Mutating a minibinder against an Actinoplanes anti-sigma factor antagonist

The target, an anti-sigma factor antagonist from Actinoplanes: MTGSFAVSKHDDGAGVIRLAVRGEIDDEVSDALAEIVANAAAQPGVTMLVIDLEKVRFLAAAGIRALLEGRAAALQHGRAYQVVNPRGVVHGVLATTGLLSLFQTTVRRAPASRARLGS

The starting binder, 91 residues long: SGMTKEEVKEILRNIPKQISIVQKILEKAKEGKIKLSKEGIKKHEEFAKFLKELFKILLEKLYEVGGIEDFLDDIDPDEREFFEKLLKEVQ

Folding the sequences together gives this model.
């Protein structure tokens, strides 16, 4: 039972694509979320991908994996990536784990040459 | 993965510290040194489980980028024993 998990895609202009996620990000929907984010990151003309968590009420560890995989996909395509608007318990878990600053820092990089060399 | 070795290592250093804090709170509650309701105990246990699952996810990322030995060399000696115990527990 996934609750009312949903993702809406918004074109905010200038190549900014915002994925508004809602509901609960549990083990059952995390792979779908990762796929949705990767597909958005691959679209032509994207400069920045924004994952908006304002309406997310729950975030499992697998959901964090999906957000990290989405970040990797965006950076591999040369897109900026940011996670915004975590609320309540979702904000708390991201803050206490140290992932909040990673996700909220807007950084665009060419493919990570030092970390990826040899792979 | 798209995360650098340094990014993975920084987050991995933090998560064991959070697990330790939660476990100490649970230990003190079991000893009667602090008061937690049954719901409070359950929430701390669930958070500890969440942190361990996240640690395993990040550990897999560290293995993917080939940084595990370098990370172990960088761990503060005071924290190494707990970290190694956690590594065994999640594998």
């Amino acid at each position: 039972m996934t609750g009312s998990f949903a993702v809406s895609k918004h074109d905010d202009g200038a190549g900014v694509i915002r994925l508004a996620v809602r509901g609960e990000i549990d083990d059952e929907v995390s792979d779908a979320l990762a796929e949705i984010v990767a597909n958005a990151a691959a679209q032509p003309g994207v400069t920045m991908l924004v994952i908006d968590l304002e309406k997310v009420r729950f975030l499992a560890a697998a959901g964090i994996r999906a957000l990290l995989e989405g970040r990797a996909a965006a950076l591999q395509h040369g897109r900026a990536y940011q996670v915004v608007n975590p609320r309540g318990v979702v904000h708390g878990v991201l803050a206490t784990t140290g992932l909040l600053s990673l996700f909220q820092t807007t950084v665009r990089r060419a493919p990570a040459s030092r970390a990826r060399l040899g792979s | 993965s798209g995360m650098t070795k340094e990014e993975v290592k920084e987050i991995l250093r933090n998560i064991p510290k959070q697990i330790s804090i939660v476990q100490k709170i649970l230990e003190k509650a079991k000893e009667g040194k602090i008061k937690l309701s049954k719901e409070g105990i359950k929430k701390h246990e669930e958070f500890a489980k969440f942190l361990k699952e996240l640690f395993k996810i990040l550990l897999e990322k560290l293995y993917e980028v080939g940084g595990i030995e370098d990370f172990l060399d960088d761990i503060d000696p005071d924290e190494r024993e707990f970290f190694e115990k956690l590594l065994k527990e999640v594998q």

The site spans the target's loop F58 to A60, the helix after it, and a stretch from V89 to L102. Hydrophobic I64, L68 and L99 lie here alongside positively charged R65 and R71. The binder approaches with its first two helices and its N-terminal loop.

All structures and binding outcomes here are computed predictions, with no affinity measurements behind them. Each design adds mutations to the parent, meaning the best binder so far, and is compared with it.

Is the L58V design going to bind the target worse than the starting binder?

Prediction: No, far better, and it becomes the parent. In the binder's second helix, L58 only grazes target L68, and the shorter valine makes no lasting contact. Elsewhere, the backbone of binder G2 gains a hydrogen bond to target R71, while binder M3 leaves target L68. Binder N14 trades its hydrogen bond to the target's T96 backbone for packing against T97. The smaller side chain may let the binder settle differently.

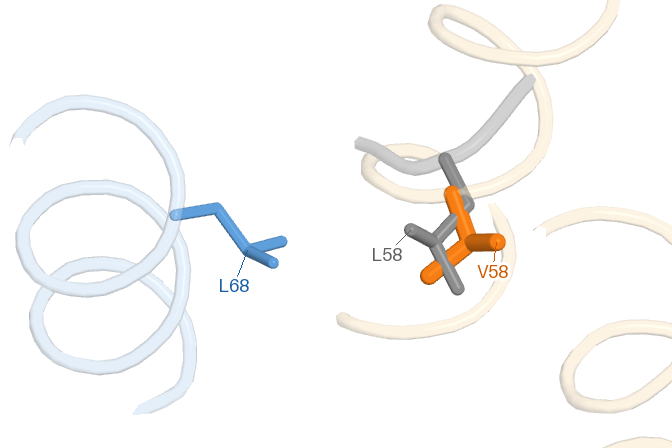
L58V near target L68, with the old side chain gray, the new one orange and target residues blue, as in all the close-ups. Only one of the repeated predictions is pictured each time, with dashes for its possible hydrogen bonds; some don't hold up in repeat predictions, and the text doesn't count them.

How does M3Q+E53L affect binding?

Prediction: It is severely impaired, and the parent stays. In the parent, M3 of the N-terminal loop rests on target L102, and E53 of the second helix skims target A61. This design cannot be placed reliably on the target. Polar glutamine may suit the leucine contact poorly, but either mutation could be responsible.

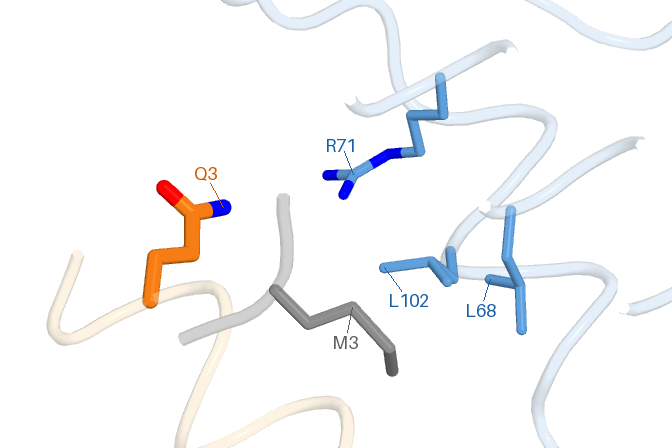
M3Q laid onto the parent's pose, with target L68, R71 and L102.

True or false: with N14K+F47L+K61Y, the binder no longer binds as well as the parent.

Prediction: False; it binds better, and all three mutations carry forward. In the first helix, K14 keeps the asparagine's packing against target T97 but loses its hydrogen bond. In the second, L47 only brushes target V93, where phenylalanine lay against it. Binder Y61 reaches target L68, which the lysine did not hold, and binder M3 returns there too. Covering that leucine plausibly helps, though no single mutation can be credited.

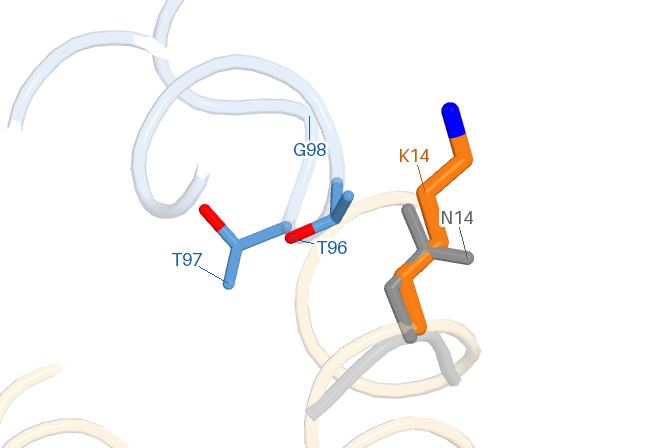
N14K beside target T96, T97 and G98.

Is I11Y+I15R bad news for binding?

Prediction: Yes, very bad news, so neither is kept. Both positions are in the binder's first helix. Y11 retains the isoleucine's contact with target L99, adds T97 and G98, and hydrogen-bonds to the T97 backbone. However, R15 merely skirts target A95 to G98, where isoleucine sat against T97, and binder K14 loses T97 as well. The new hydrogen bond may not repay the lost packing.

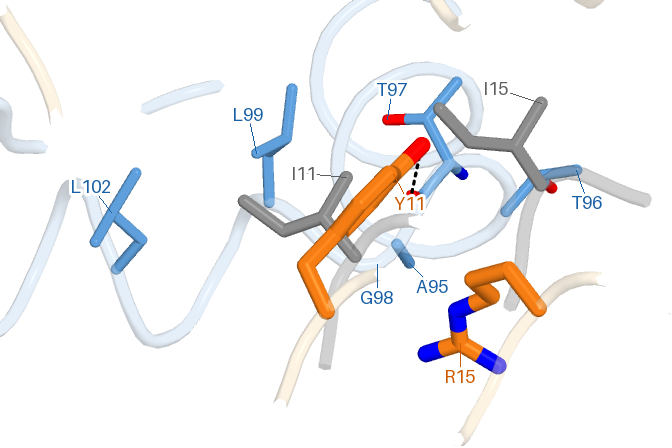
I11Y+I15R with target A95 to L99 and L102.

Is binding lower or higher after I11V+K14N+E64A?

Prediction: Much lower, and the parent stands. Binder V11 still meets target L99 and adds G98, N14 lies against target T97 as the lysine does, and position 64 of the second helix stays out of contact. Yet the whole binder shifts. Its M3 loses target L68 and L102, and its T4 replaces G2 in hydrogen-bonding to target R71. The local contacts do not reveal which mutation causes this.

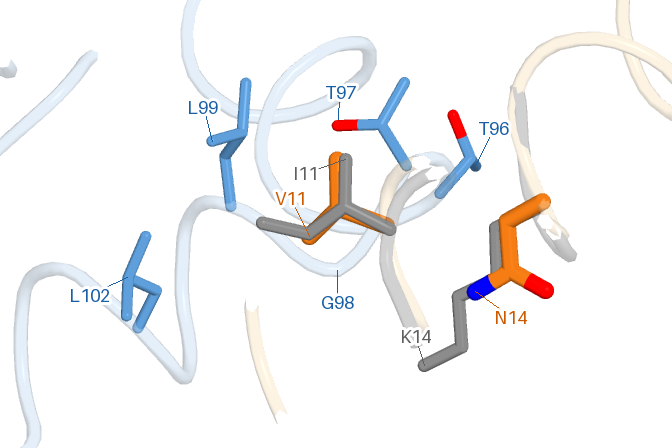
I11V+K14N with target T96 to L99 and L102.

Does Q18A make this binder stickier?

Prediction: No, less sticky, so the glutamine stays. From the first helix, Q18 lies against target T96, which alanine scarcely reaches. This lone mutation suggests that side-chain length matters here, since even a polar residue can supply packing through its carbon atoms.

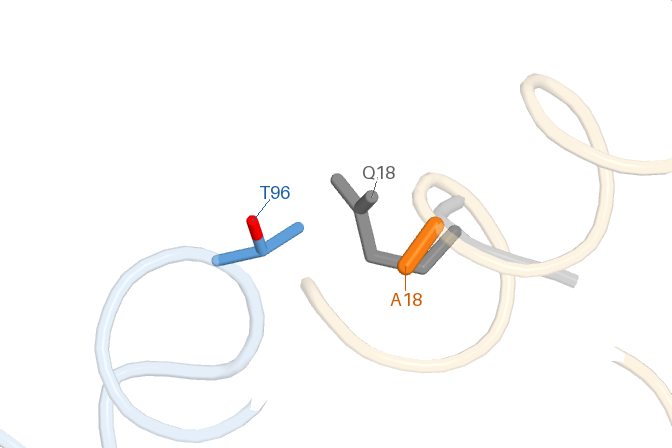
Q18A beside target T96.

Will the L54G+I57Y design bind worse?

Prediction: Yes, far worse, and it is dropped. In the second helix, L54 fits against target I64 and L99, whereas glycine only grazes target A61. Y57 keeps the isoleucine's contacts with target A61 and R65 and adds A62. Binder I11, K14 and Y61 pick up target L102, G98 and A72, respectively. Meanwhile, binder E60 loses its salt bridge to target R65, M3 leaves target L68, and K14 leaves target T97. Glycine probably opens a hydrophobic gap and loosens the helix, though the tyrosine may share the blame.

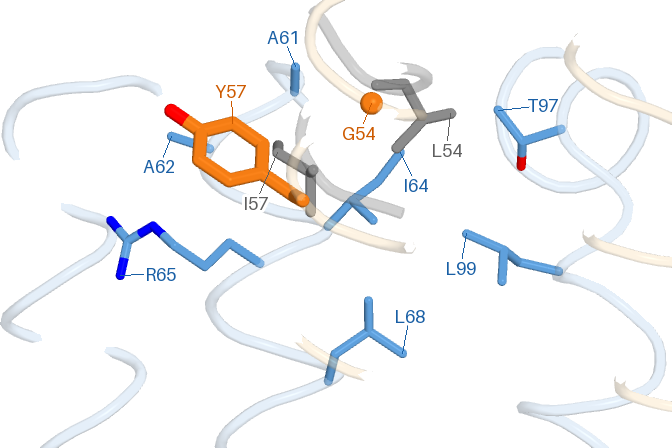
L54G+I57Y with target A61, A62, I64, R65, L68, T97 and L99.

What is the binding outcome of I11Q+F50V?

Prediction: Greatly impaired binding, leaving the parent in place. Binder Q11 stays against target L99 and hydrogen-bonds to the G98 backbone. In the second helix, F50 covers target A60, A61, I64 and V93, while valine only brushes A61 and V93. Binder L47 gains target T96, but K14 and I15 both lose target T97. Valine seems to give up the ring's contacts without replacing them, and the glutamine may also disturb the first helix's fit.

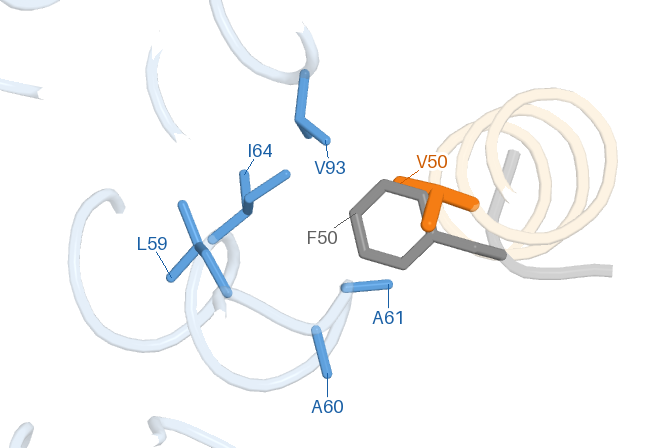
F50V with target L59, A60, A61, I64 and V93.

True or false: I11L+K14D+I57L leaves the binder binding less well than the parent.

Prediction: True, much less well, and none is retained. In the parent, these positions meet target L99, T97, and A61 with R65, respectively. No dependable complex emerges for the design. Leucine branches differently from isoleucine, and aspartate is short and reverses lysine's charge, but their effects cannot be separated.

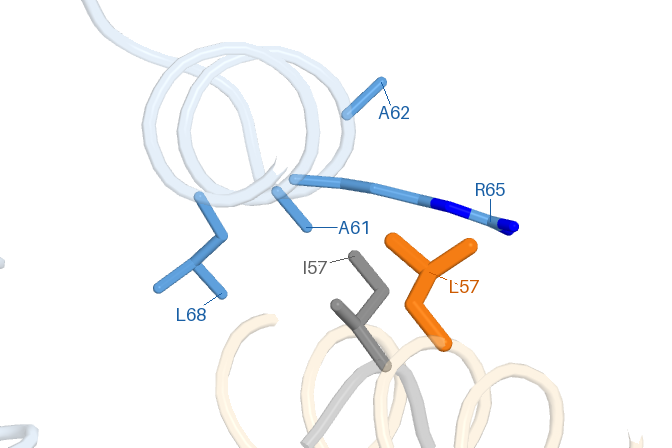
I57L with target A61, A62, R65 and L68.

Is F50N+E53D bad news for the binder's grip?

Prediction: No, it's good news, and this becomes the parent. Binder N50 gives up the ring's contacts with target I64 and V93, stays against A60, and hydrogen-bonds to the backbone of target L59 and A61. D53 skims target A61, as the glutamate does. Binder E46 gains target F58, while binder E7 loses its salt bridge to target R71. An amide seems well suited to the exposed backbone where the target's loop enters a helix, although D53 may contribute.

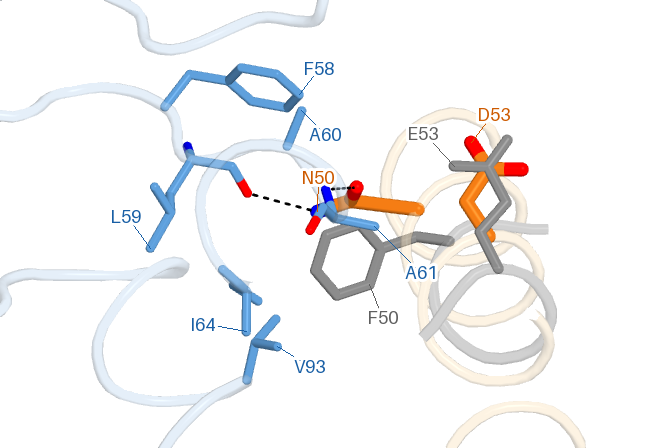
F50N+E53D with target F58 to A61, I64 and V93.

Is binding lower or higher with N50S?

Prediction: Lower, so the asparagine remains. Serine only just reaches target L59 and A61, and the backbone hydrogen bonds disappear, along with the contact between binder E46 and target F58. Polarity alone appears insufficient: the amide's reach and geometry probably matter.

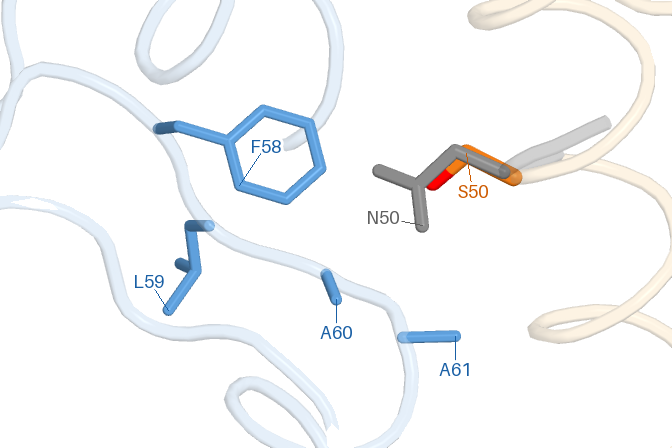
N50S with target F58, L59, A60 and A61.

Does I11V make the binder any stickier?

Prediction: No, about equally sticky, and the parent is unchanged. Valine, also branched and hydrophobic, meets target L99 just as isoleucine does. This suggests that the earlier loss with I11V+K14N+E64A comes from the other mutations or the combination, though that design has a different parent.

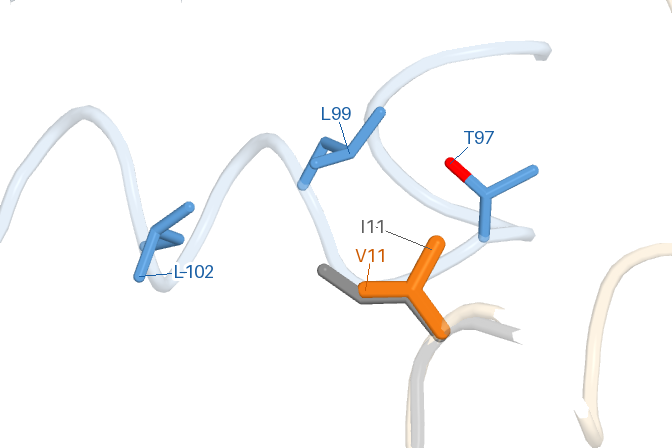
I11V with target T97, L99 and L102.

Is the I15T+I34L design going to bind worse?

Prediction: Yes, worse, and it is set aside. Binder I15 sits against target T97, which the smaller, more polar threonine hardly meets. Binder L54 picks up T97 instead. Position 34 lies in a binder loop, out of contact with either side chain, so I15T is the likelier cause.

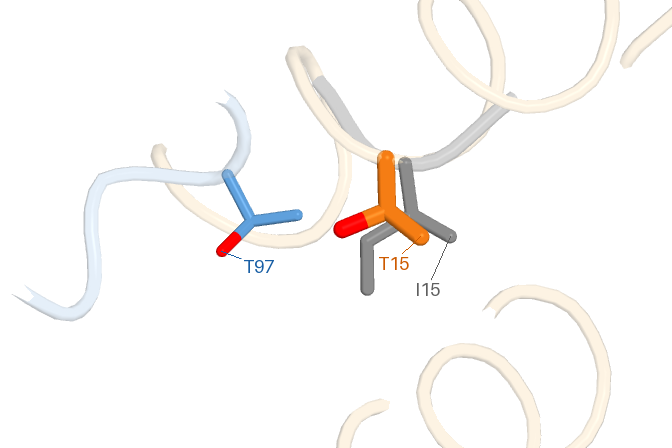
I15T beside target T97.

How does binding respond to K24Q?

Prediction: It is essentially unchanged, and the parent stays. Neither lysine nor glutamine at this first-helix position holds on to the target, so the charge here seems dispensable.

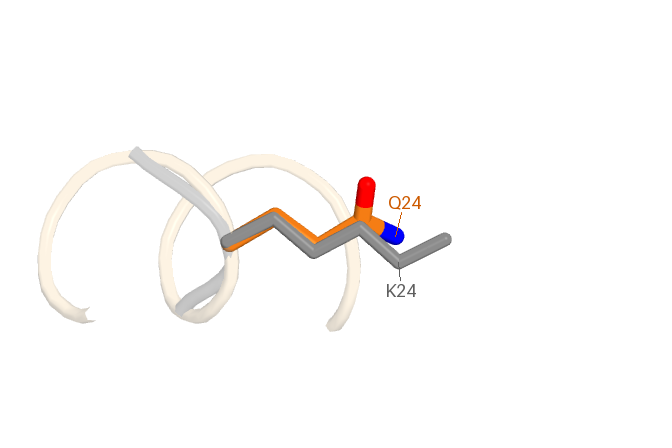
K24Q, with no target residue close enough to draw.

True or false: with E10N+K24Q+I34L, the binder falls behind the parent.

Prediction: False; it binds about as well, without replacing the parent. Binder positions 10 and 24 in the first helix and 34 in the loop make no sustained contact before or after. That I34L is tolerated here strengthens the case against I15T in their earlier pairing.

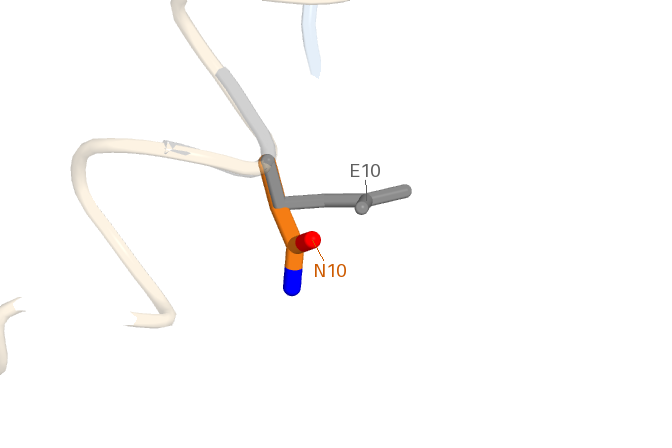
E10N, with no target residue near enough to show.

Does D73N spell bad news for binding?

Prediction: No, neither good nor bad, so the aspartate stays. This position in the binder's third helix engages the target in neither form, which may be why removing its charge matters so little.

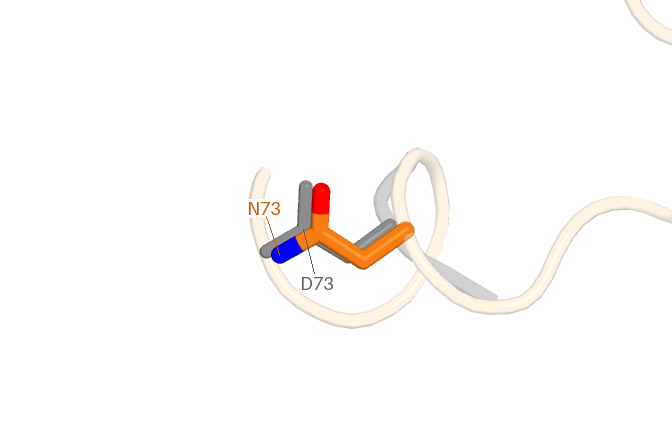
D73N, with no target residue within drawing range.

Is binding lower or higher after I15T+P77G?

Prediction: Far lower, and the parent is kept. In the parent, I15 rests on target T97, while P77 in the fourth helix makes no contact. The design has no trustworthy bound arrangement. Threonine is already suspect here, and swapping rigid proline for flexible glycine might also unsettle the fold.

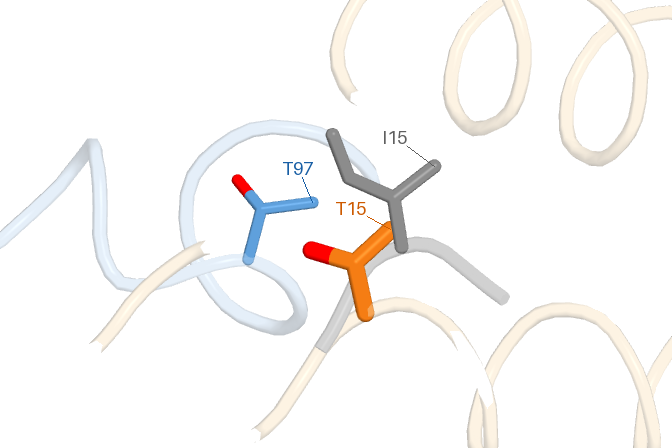
I15T next to target T97.

Does T4E+E46D+D53L make the binder stickier?

Prediction: No, far less sticky, and all three are discarded. In the parent, T4 of the N-terminal loop is out of contact, E46 lies against target F58, and D53 skims target A61. The design's position on the target is left uncertain. The shorter D46 may miss F58, and this is the second design with L53 to fare this way, but neither mutation is tested alone.

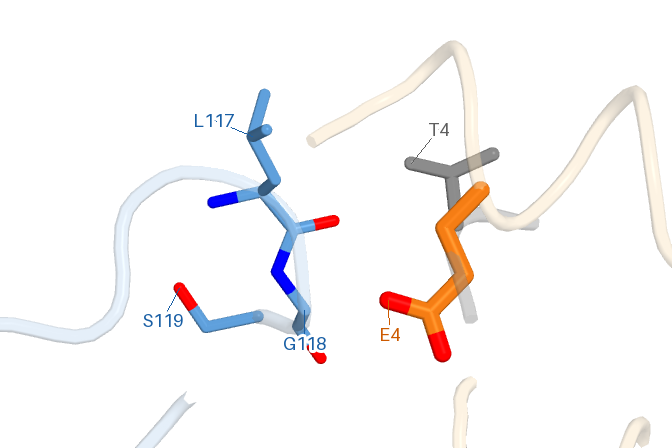
T4E laid onto the parent's pose, with target L117, G118 and S119.

The best design overall carries N14K+F47L+F50N+E53D+L58V+K61Y. It is predicted to bind far better than the starting binder, with a confidently modelled interface.

Its sequence: SGMTKEEVKEILRKIPKQISIVQKILEKAKEGKIKLSKEGIKKHEELAKNLKDLFKIVLEYLYEVGGIEDFLDDIDPDEREFFEKLLKEVQ

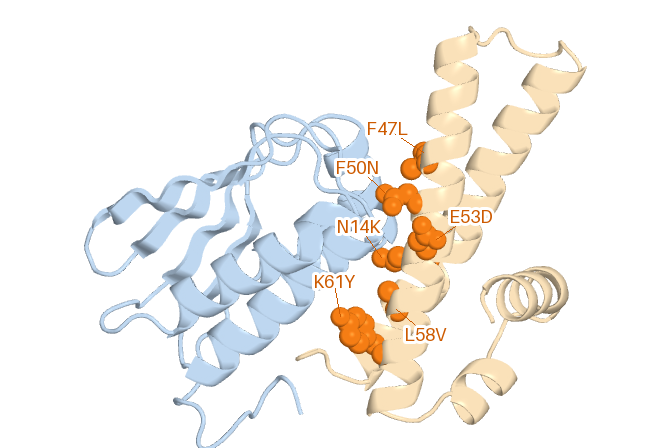
The whole final complex, with the target pale blue, the binder pale orange and side chains that differ from the start as orange spheres.

What does this target want from a binder?

The predictions favor hydrophobic cover along the site, with a well-placed polar side chain at the target's loop. On the binder's first helix, that means isoleucine or valine at 11 for target L99, isoleucine at 15 beside K14 for target T97, and glutamine rather than alanine at 18 for target T96.

On the second helix, they favor asparagine over serine at 50, bonding to the backbone of target L59 and A61, and valine over leucine at 58. The best design also sets E46 against target F58, L54 against target I64 and L99, I57 and E60 against target R65, and Y61 against target L68. Near its N-terminus, M3 covers target L68 and L102, E7 meets target L102, and G2 bonds to target R71. These supporting contacts are not tested singly.

The predictions argue against shortening the side chain at 18 or 50. Less certainly, because the mutations come in groups, they disfavor threonine or arginine at 15, leucine at 53 and glycine at 54. The substitutions tried at 10, 24, 34 and 73, away from the interface, appear to offer no gain in predicted binding.